Substitutions in a minibinder against a bacterial HD domain-containing protein

The starting design is a 73-residue minibinder with two main helices, and it has no well-defined predicted position on its target, a bacterial HD domain-containing protein. The target sequence may represent only one domain of that protein. All structures and effects described here come from comparing computed models, and none is measured.

Target sequence: MQVLEFIARKFSELGDQTYGEQVTQRQHALQSAYFAEQAGAGDAMIAACFLHDFGHLITGKEESIAEQGIDAQHEELGARFLARHFPPEIVEPGRLHVAAKRYLCATDAAYYEDLSPASLQSLQLQGGAMSTAEIADFESGPFFQAAIELRRFDDLGKEPDLETPPVEYYLAKLPPFLREKA

Starting design: QKINEPYVRVLRRRLAKSQERLAATIRQAARVAAGQPPDDEGFEGMTAEQLAERRDAYQREIRMLTRLIPSLL

Each mutant is built on the working design, meaning the best one so far, and is compared with it. Substitutions are always in the binder.

For Glu53His + Arg54Ser + Tyr58His, binding is predicted to worsen. All three positions lie in the binder's second helix, where the mutant gives up two charges and trades a large aromatic ring for a smaller one. Neither design settles reliably on the target, so contacts cannot explain the decline, and no single substitution can be blamed. The starting design remains the working design.

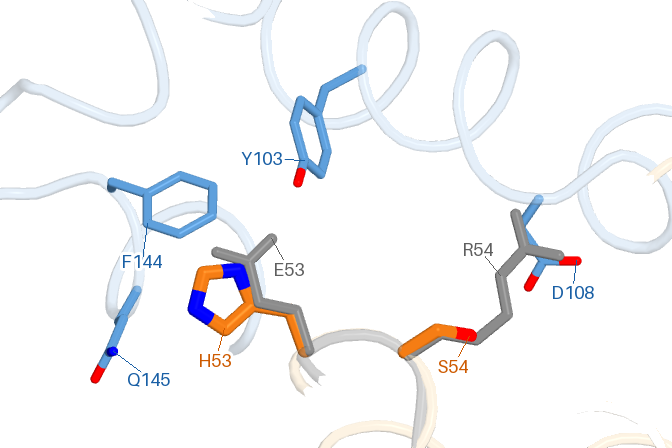
Arg54Ser and Glu53His near target Tyr103, Asp108, Phe144 and Gln145, with the old binder laid onto the new pose, old side chains in gray, new ones in orange and target residues in blue. Throughout, dashed lines are the polar contacts of just the one model drawn; some don't hold up in repeat predictions, and the text doesn't count them.

What Lys17Ser does to modelled binding is strengthen it. A long, positively charged side chain in the first helix becomes a small polar one, and the binder now takes up a defined position on the target. Ser17 itself makes no consistent contact, so the benefit is probably indirect. Perhaps the lysine's bulk or charge interferes with this placement. Ser17 enters the working design.

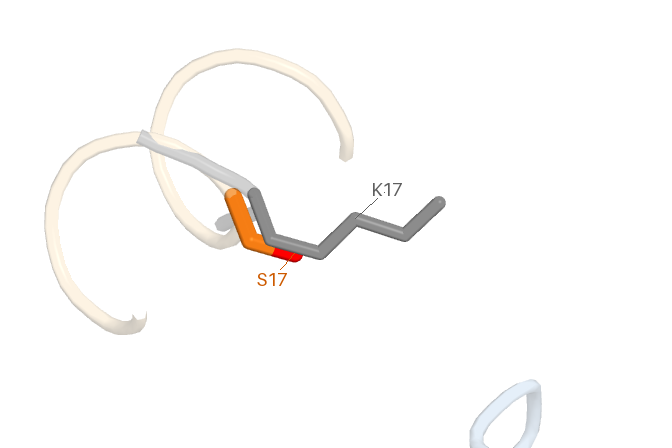
Lys17Ser, with no target residue close enough to be drawn.

The predicted annotation for Tyr7Phe is strongly affinity-reducing. Tyr7, near the start of the first helix, rests against target Ala39, Arg152 and Phe153. Phenylalanine keeps the ring and lacks only the hydroxyl, yet the mutant has no reliable placement. The hydroxyl may help orient the ring in this particular design, but no hydrogen bond from it is seen, so the contacts do not account for so large an effect. The working design keeps Tyr7.

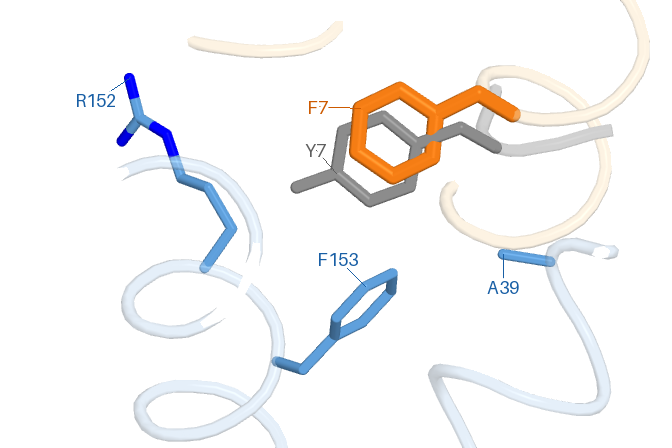
Tyr7Phe beside target Ala39, Arg152 and Phe153, with the mutant laid onto the earlier design's pose.

Expected affinity for the target after Val10Ala is greatly reduced. Val10 sits one turn along from Tyr7 and fits against Phe35, Gln38 and Ala39, which share one face of a target helix. With alanine, the model can no longer place the binder with confidence. A lone methyl group is probably too small to cover this largely nonpolar patch, and the substitution is dropped.

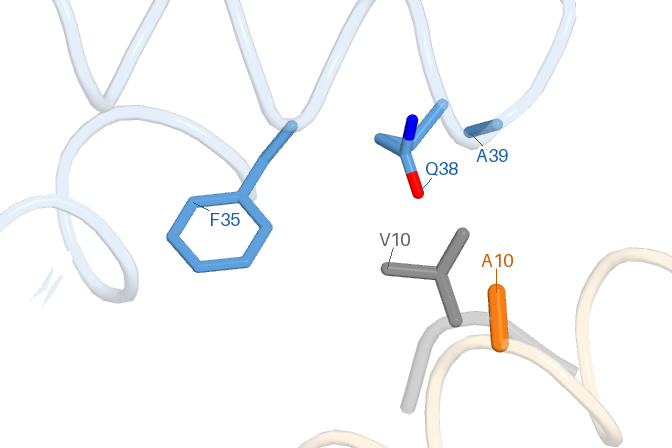
Val10Ala beside target Phe35, Gln38 and Ala39, with the mutant laid onto the earlier design's pose.

With Glu61Arg, predicted binding improves. Glu61, in the second helix, only grazes target Leu156, whereas Arg61 lies along Glu159 in a target loop and forms a salt bridge with it. The likely explanation is that a negative charge near an acidic loop has become a complementary positive one.

Other contacts adjust as well. Binder Arg67 gains a salt bridge to target Asp108, while binder Arg14 and Tyr58 stop packing against Glu159, and Tyr58 also loses its hydrogen bond to that residue. Arg61 is carried forward alongside Ser17.

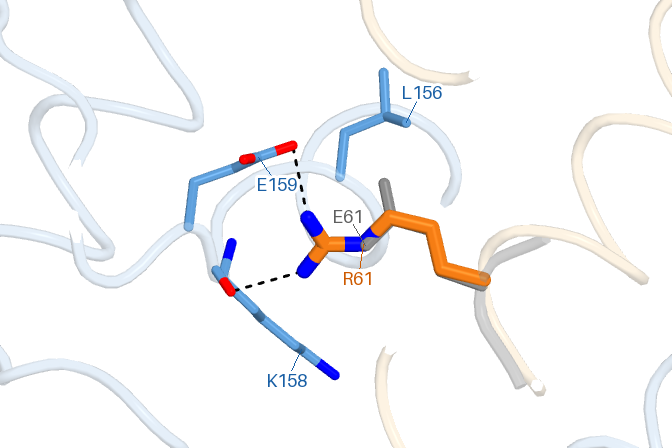
Glu61Arg with target Leu156, Lys158 and Glu159.

The computed effect of Arg67Ile is to weaken binding. Arg67, toward the end of the second helix, forms salt bridges with target Asp108 and Asp114 and leans on Ala110. Ile67 has no lasting contact with the target, and the binder docks differently. A short, branched hydrocarbon cannot pair with carboxylates, which probably leaves this end of the helix less well tethered. Arg67 stays.

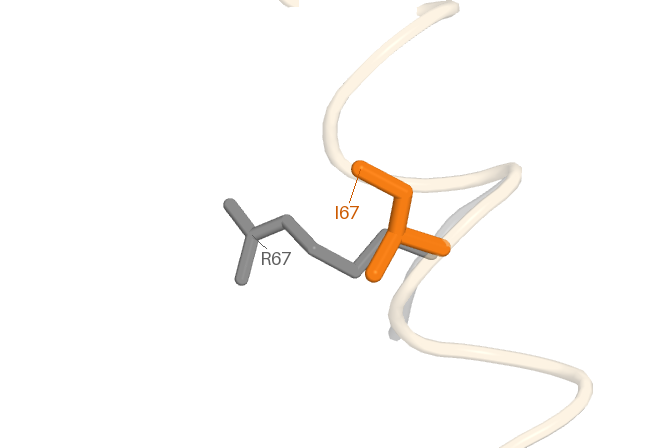
Arg67Ile, with the old binder laid onto the new pose and no target residue close enough to be drawn.

In the model, Arg63Tyr is strongly affinity-reducing. Arg63 lies one turn before Arg67 and makes its own salt bridge to target Asp114. Tyr63 finds no stable partner, and the binder again adopts a different pose. Tyrosine is large and can donate a hydrogen bond, but it has neither the charge nor the flexibility of arginine. Together with the previous mutant, this suggests that the binder benefits from two positive side chains around Asp114. The working design retains Arg63.

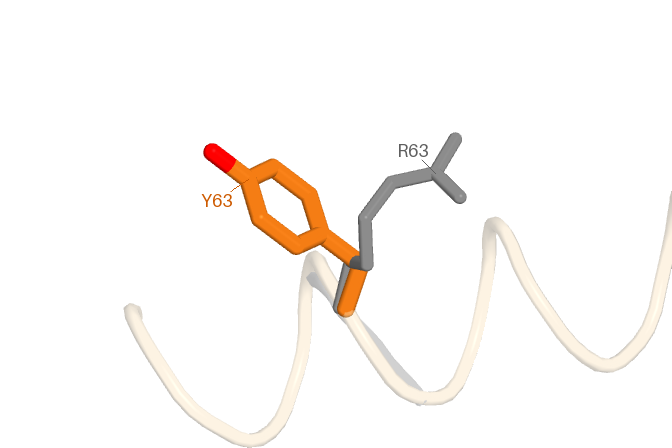
Arg63Tyr, with the old binder laid onto the new pose and no target residue near enough to appear.

After Arg14Lys, computed affinity is much lower. Arg14, in the first helix, rests on target Phe35 and forms a salt bridge with Glu159. Lys14 keeps both interactions and also touches Leu156, so its own contacts do not explain the drop.

The changes elsewhere may matter more. Binder Tyr58 regains its packing and hydrogen bond with Glu159, while Arg61 stops packing against that residue and Arg67 loses its bridge to Asp108. This partly undoes the rearrangement that came with Glu61Arg, and it illustrates how a substitution that conserves charge can still disturb its neighbours. Lys14 is not adopted.

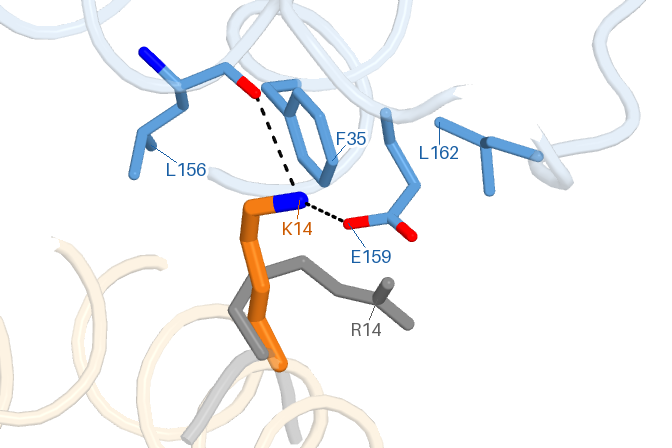
Arg14Lys with target Phe35, Leu156, Glu159 and Leu162.

For Arg14Lys + Arg60Gln + Arg67Tyr, binding is expected to worsen sharply. The binder sits differently, with Lys14 now bridging to target Asp114 and touching Leu156, in place of the contacts Arg14 makes with Phe35 and Glu159. In the second helix, Arg60 lies against Asp114 and Ser116, and Arg67 engages Asp108, Ala110 and Asp114, but neither replacement holds on to the target.

Removing two positive charges from beside an acidic patch plausibly contributes. However, Arg14Lys is already very unfavorable in the model by itself, so the cost of the other two substitutions cannot be separated out. None of the three is kept.

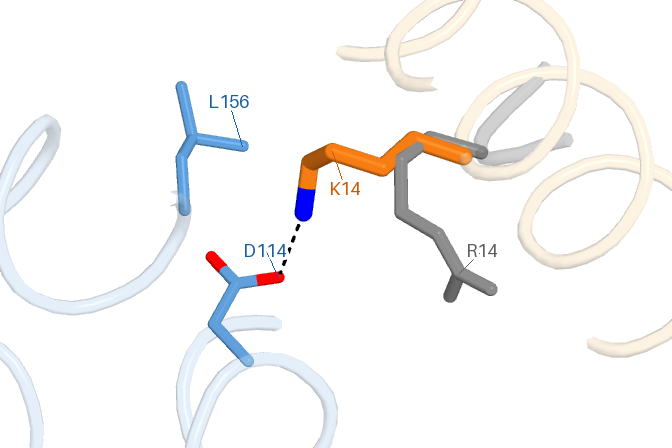
Arg14Lys with target Asp114 and Leu156, with the old binder laid onto the new pose.

What Arg14Met does to predicted binding is weaken it. Methionine preserves the packing against target Phe35 but cannot form the salt bridge to Glu159. Elsewhere, binder Tyr7 picks up Gln38 and Leu156 and binder Met64 picks up Asp155, while Pro6 and Val10 lose Ala39 and Arg54 loses its hydrogen bond to Gln22.

The uncharged methionine costs less than the charged lysine, so charge alone does not describe what position 14 needs. The shape of the side chain and its influence on the surrounding fit probably count too. Arg14 remains in the working design.

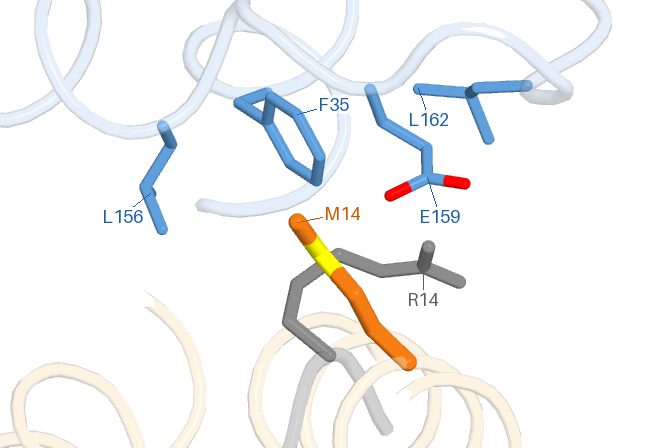
Arg14Met with target Phe35, Leu156, Glu159 and Leu162.

The computed annotation for Arg54Ser is strongly affinity-reducing. From the second helix, Arg54 reaches two target loops, hydrogen-bonding to Gln22 and lying against Pro160. With serine there, the binder has no dependable position. Serine is probably too short to make these contacts, and in this design nothing appears to compensate for them. The substitution is set aside.

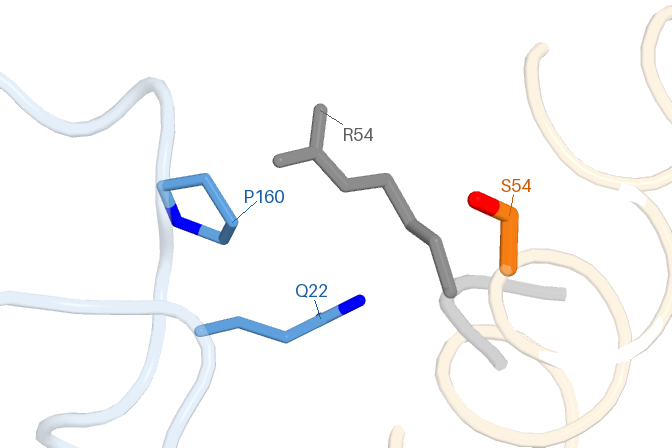
Arg54Ser with target Gln22 and Pro160.

Modelled affinity for the target after Val10Leu is improved. Leu10 meets the same target residues as Val10, namely Phe35, Gln38 and Ala39. Its extra carbon may fill the patch more completely, which fits the poor result with alanine, and leucine also suits a helix better than valine does.

The second helix adjusts too. Binder Arg54 gains a salt bridge to target Asp161, and Tyr58 packs against Pro160 and hydrogen-bonds to its backbone. Meanwhile Arg60 stops packing against Asp114, and Arg67 loses its bridge to Asp108, which suggests that this bridge is dispensable. Leu10 joins Ser17 and Arg61 in the working design.

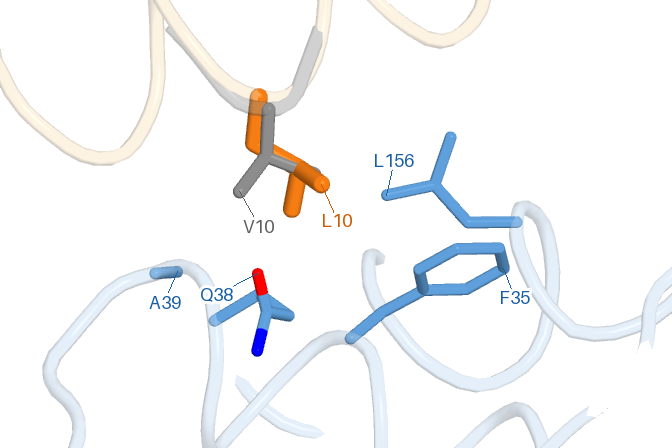
Val10Leu with target Phe35, Gln38, Ala39 and Leu156.

With Tyr7His + Arg54Val + Leu65Val, predicted binding worsens greatly. In the working design, Tyr7 lies against target Ala39 and Phe153, Arg54 contacts Pro160 and bridges to Asp161, and Leu65 in the second helix just brushes Leu156. The mutant cannot be placed reliably. A smaller, more polar ring at position 7 and the loss of the long charged side chain at 54 are both plausible causes, but the combination does not distinguish them or clear Val65. The working design is unchanged.

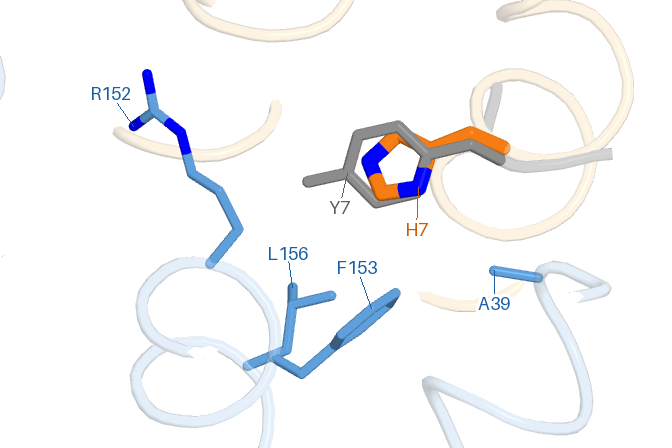
Tyr7His beside target Ala39, Arg152, Phe153 and Leu156, with the mutant laid onto the earlier design's pose.

What Pro6Leu does to expected binding is leave it about as is. Pro6, at the beginning of the first helix, touches target Ala39, and Leu6 does the same. The larger side chain finds no additional partner, which suggests a tolerant position at the rim of the interface. With no clear gain, Pro6 stays.

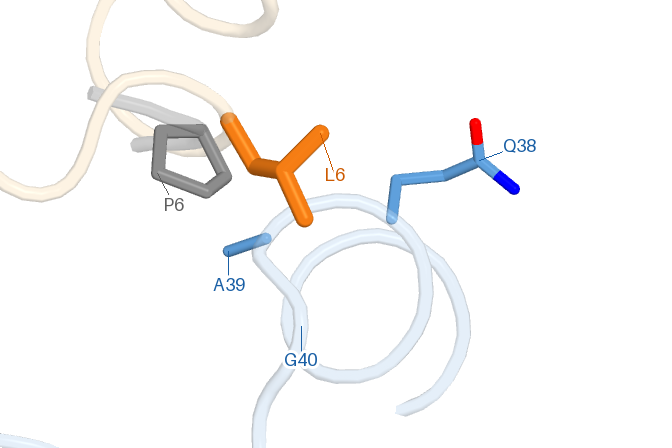
Pro6Leu with target Gln38, Ala39 and Gly40.

Tyr7Thr + Leu10Trp + Leu65Ala is predicted to be strongly affinity-reducing. The binder loses its defined placement, and with it the contacts of Tyr7 with target Ala39 and Phe153 and of Leu10 with Phe35, Gln38 and Ala39. Threonine removes the aromatic ring, tryptophan may be too bulky for a patch that suits leucine, and alanine shortens a side chain that only skims Leu156. Any of these could contribute, and none is carried forward.

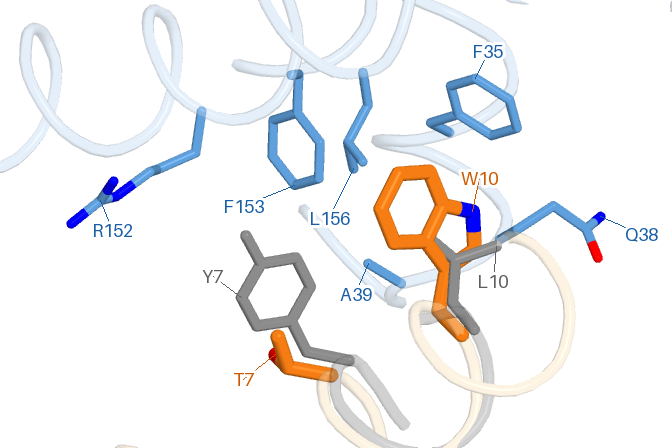
Leu10Trp and Tyr7Thr beside target Phe35, Gln38, Ala39, Arg152, Phe153 and Leu156, with the mutant laid onto the earlier design's pose.

Computed affinity after Arg14Leu is essentially unchanged. Leu14 still rests on target Phe35, and it packs against Glu159 where arginine forms a salt bridge. The binder shifts, so that its Asn4 hydrogen-bonds to the backbone of target Gln38 and Ala39 and its Tyr7 trades Phe153 for Gln38, while Pro6 and Leu10 lose Ala39.

These new contacts may offset the missing bridge, which is evidently not essential here. Lysine and methionine were tried before Leu10 was present, so the three replacements are not strictly comparable. The working design keeps Arg14.

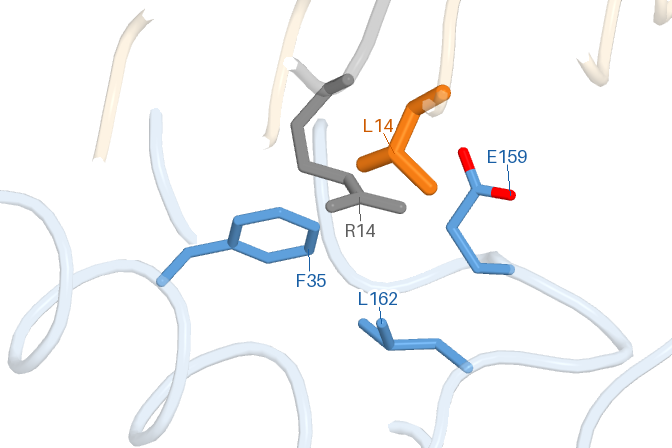
Arg14Leu with target Phe35, Glu159 and Leu162.

For Tyr7Phe + Arg54Thr + Tyr58Leu, binding is predicted to improve. Phe7 lies against target Gln38 and Ala39, whereas Tyr7 contacts Ala39 and Phe153. Thr54 only grazes Gln22, giving up the packing of Arg54 on Pro160 and its bridge to Asp161. Leu58 has no persistent target contact, although Tyr58 packs against Pro160 and hydrogen-bonds to both its backbone and Asp161.

The gains appear elsewhere. Binder Leu11 reaches target Phe35, Arg14 reaches Leu162 and Arg60 returns to Asp114, while Pro6 and Leu10 lose Ala39 and Arg61 stops packing against Leu156. Smaller side chains at 54 and 58 may let the helices settle more favorably, but no single substitution can be credited. Tyr7Phe alone and a different shortening of Arg54 both fare badly in earlier designs, so these positions seem to depend on their surroundings. All three substitutions enter the working design.

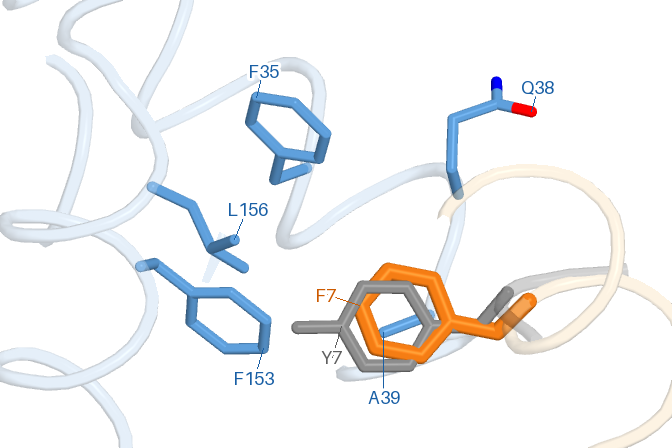
Tyr7Phe with target Phe35, Gln38, Ala39, Phe153 and Leu156, with the old binder laid onto the new pose.

The best design overall is therefore Tyr7Phe + Val10Leu + Lys17Ser + Arg54Thr + Tyr58Leu + Glu61Arg. It has a confidently modelled interface and is predicted to bind far better than the starting design.

Final design: QKINEPFVRLLRRRLASSQERLAATIRQAARVAAGQPPDDEGFEGMTAEQLAETRDALQRRIRMLTRLIPSLL

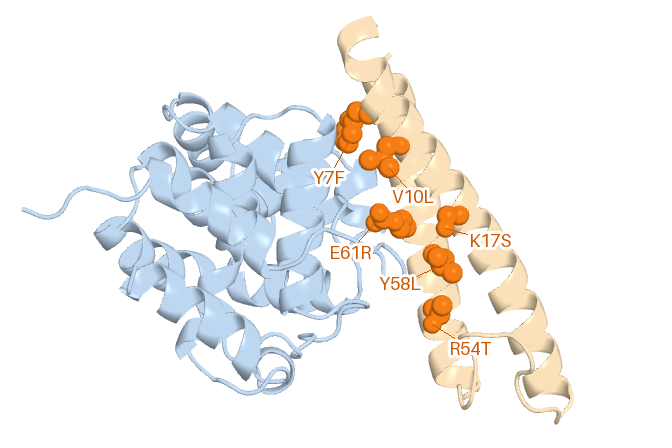
The whole final complex, with the target in pale blue, the binder in pale orange and the side chains that differ from the starting design as orange spheres.

Against this target, the predictions favor a nonpolar core flanked by positive charges. Binder Phe7, Leu10 and Leu11 together cover target Phe35, Gln38 and Ala39, and Leu11, Met64 and Leu68 gather around Leu156. Position 10 does best with a medium-sized aliphatic side chain. Position 7 carries a six-membered aromatic ring in every favored design, with the choice of tyrosine or phenylalanine depending on the rest of the binder.

The target's acidic patches favor arginine. Binder Arg63 and Arg67 pair with Asp114, with Arg60 packed alongside, while Arg14 and Arg61 pair with Glu159 and Arg21 with Asp161. Position 14 also needs to pack against Phe35, and leucine does about as well as arginine there in the one design where it is tried. Serine is preferred to lysine at 17, despite making no steady contact. The roles of positions 11, 21, 64 and 68 rest on modelled contacts alone.

The predictions argue against glutamate at 61, alanine at 10, lysine or methionine at 14, and uncharged replacements at 63 or 67. They also warn against shortening Arg54 in isolation, since a small residue there is favored only as threonine together with Phe7 and Leu58.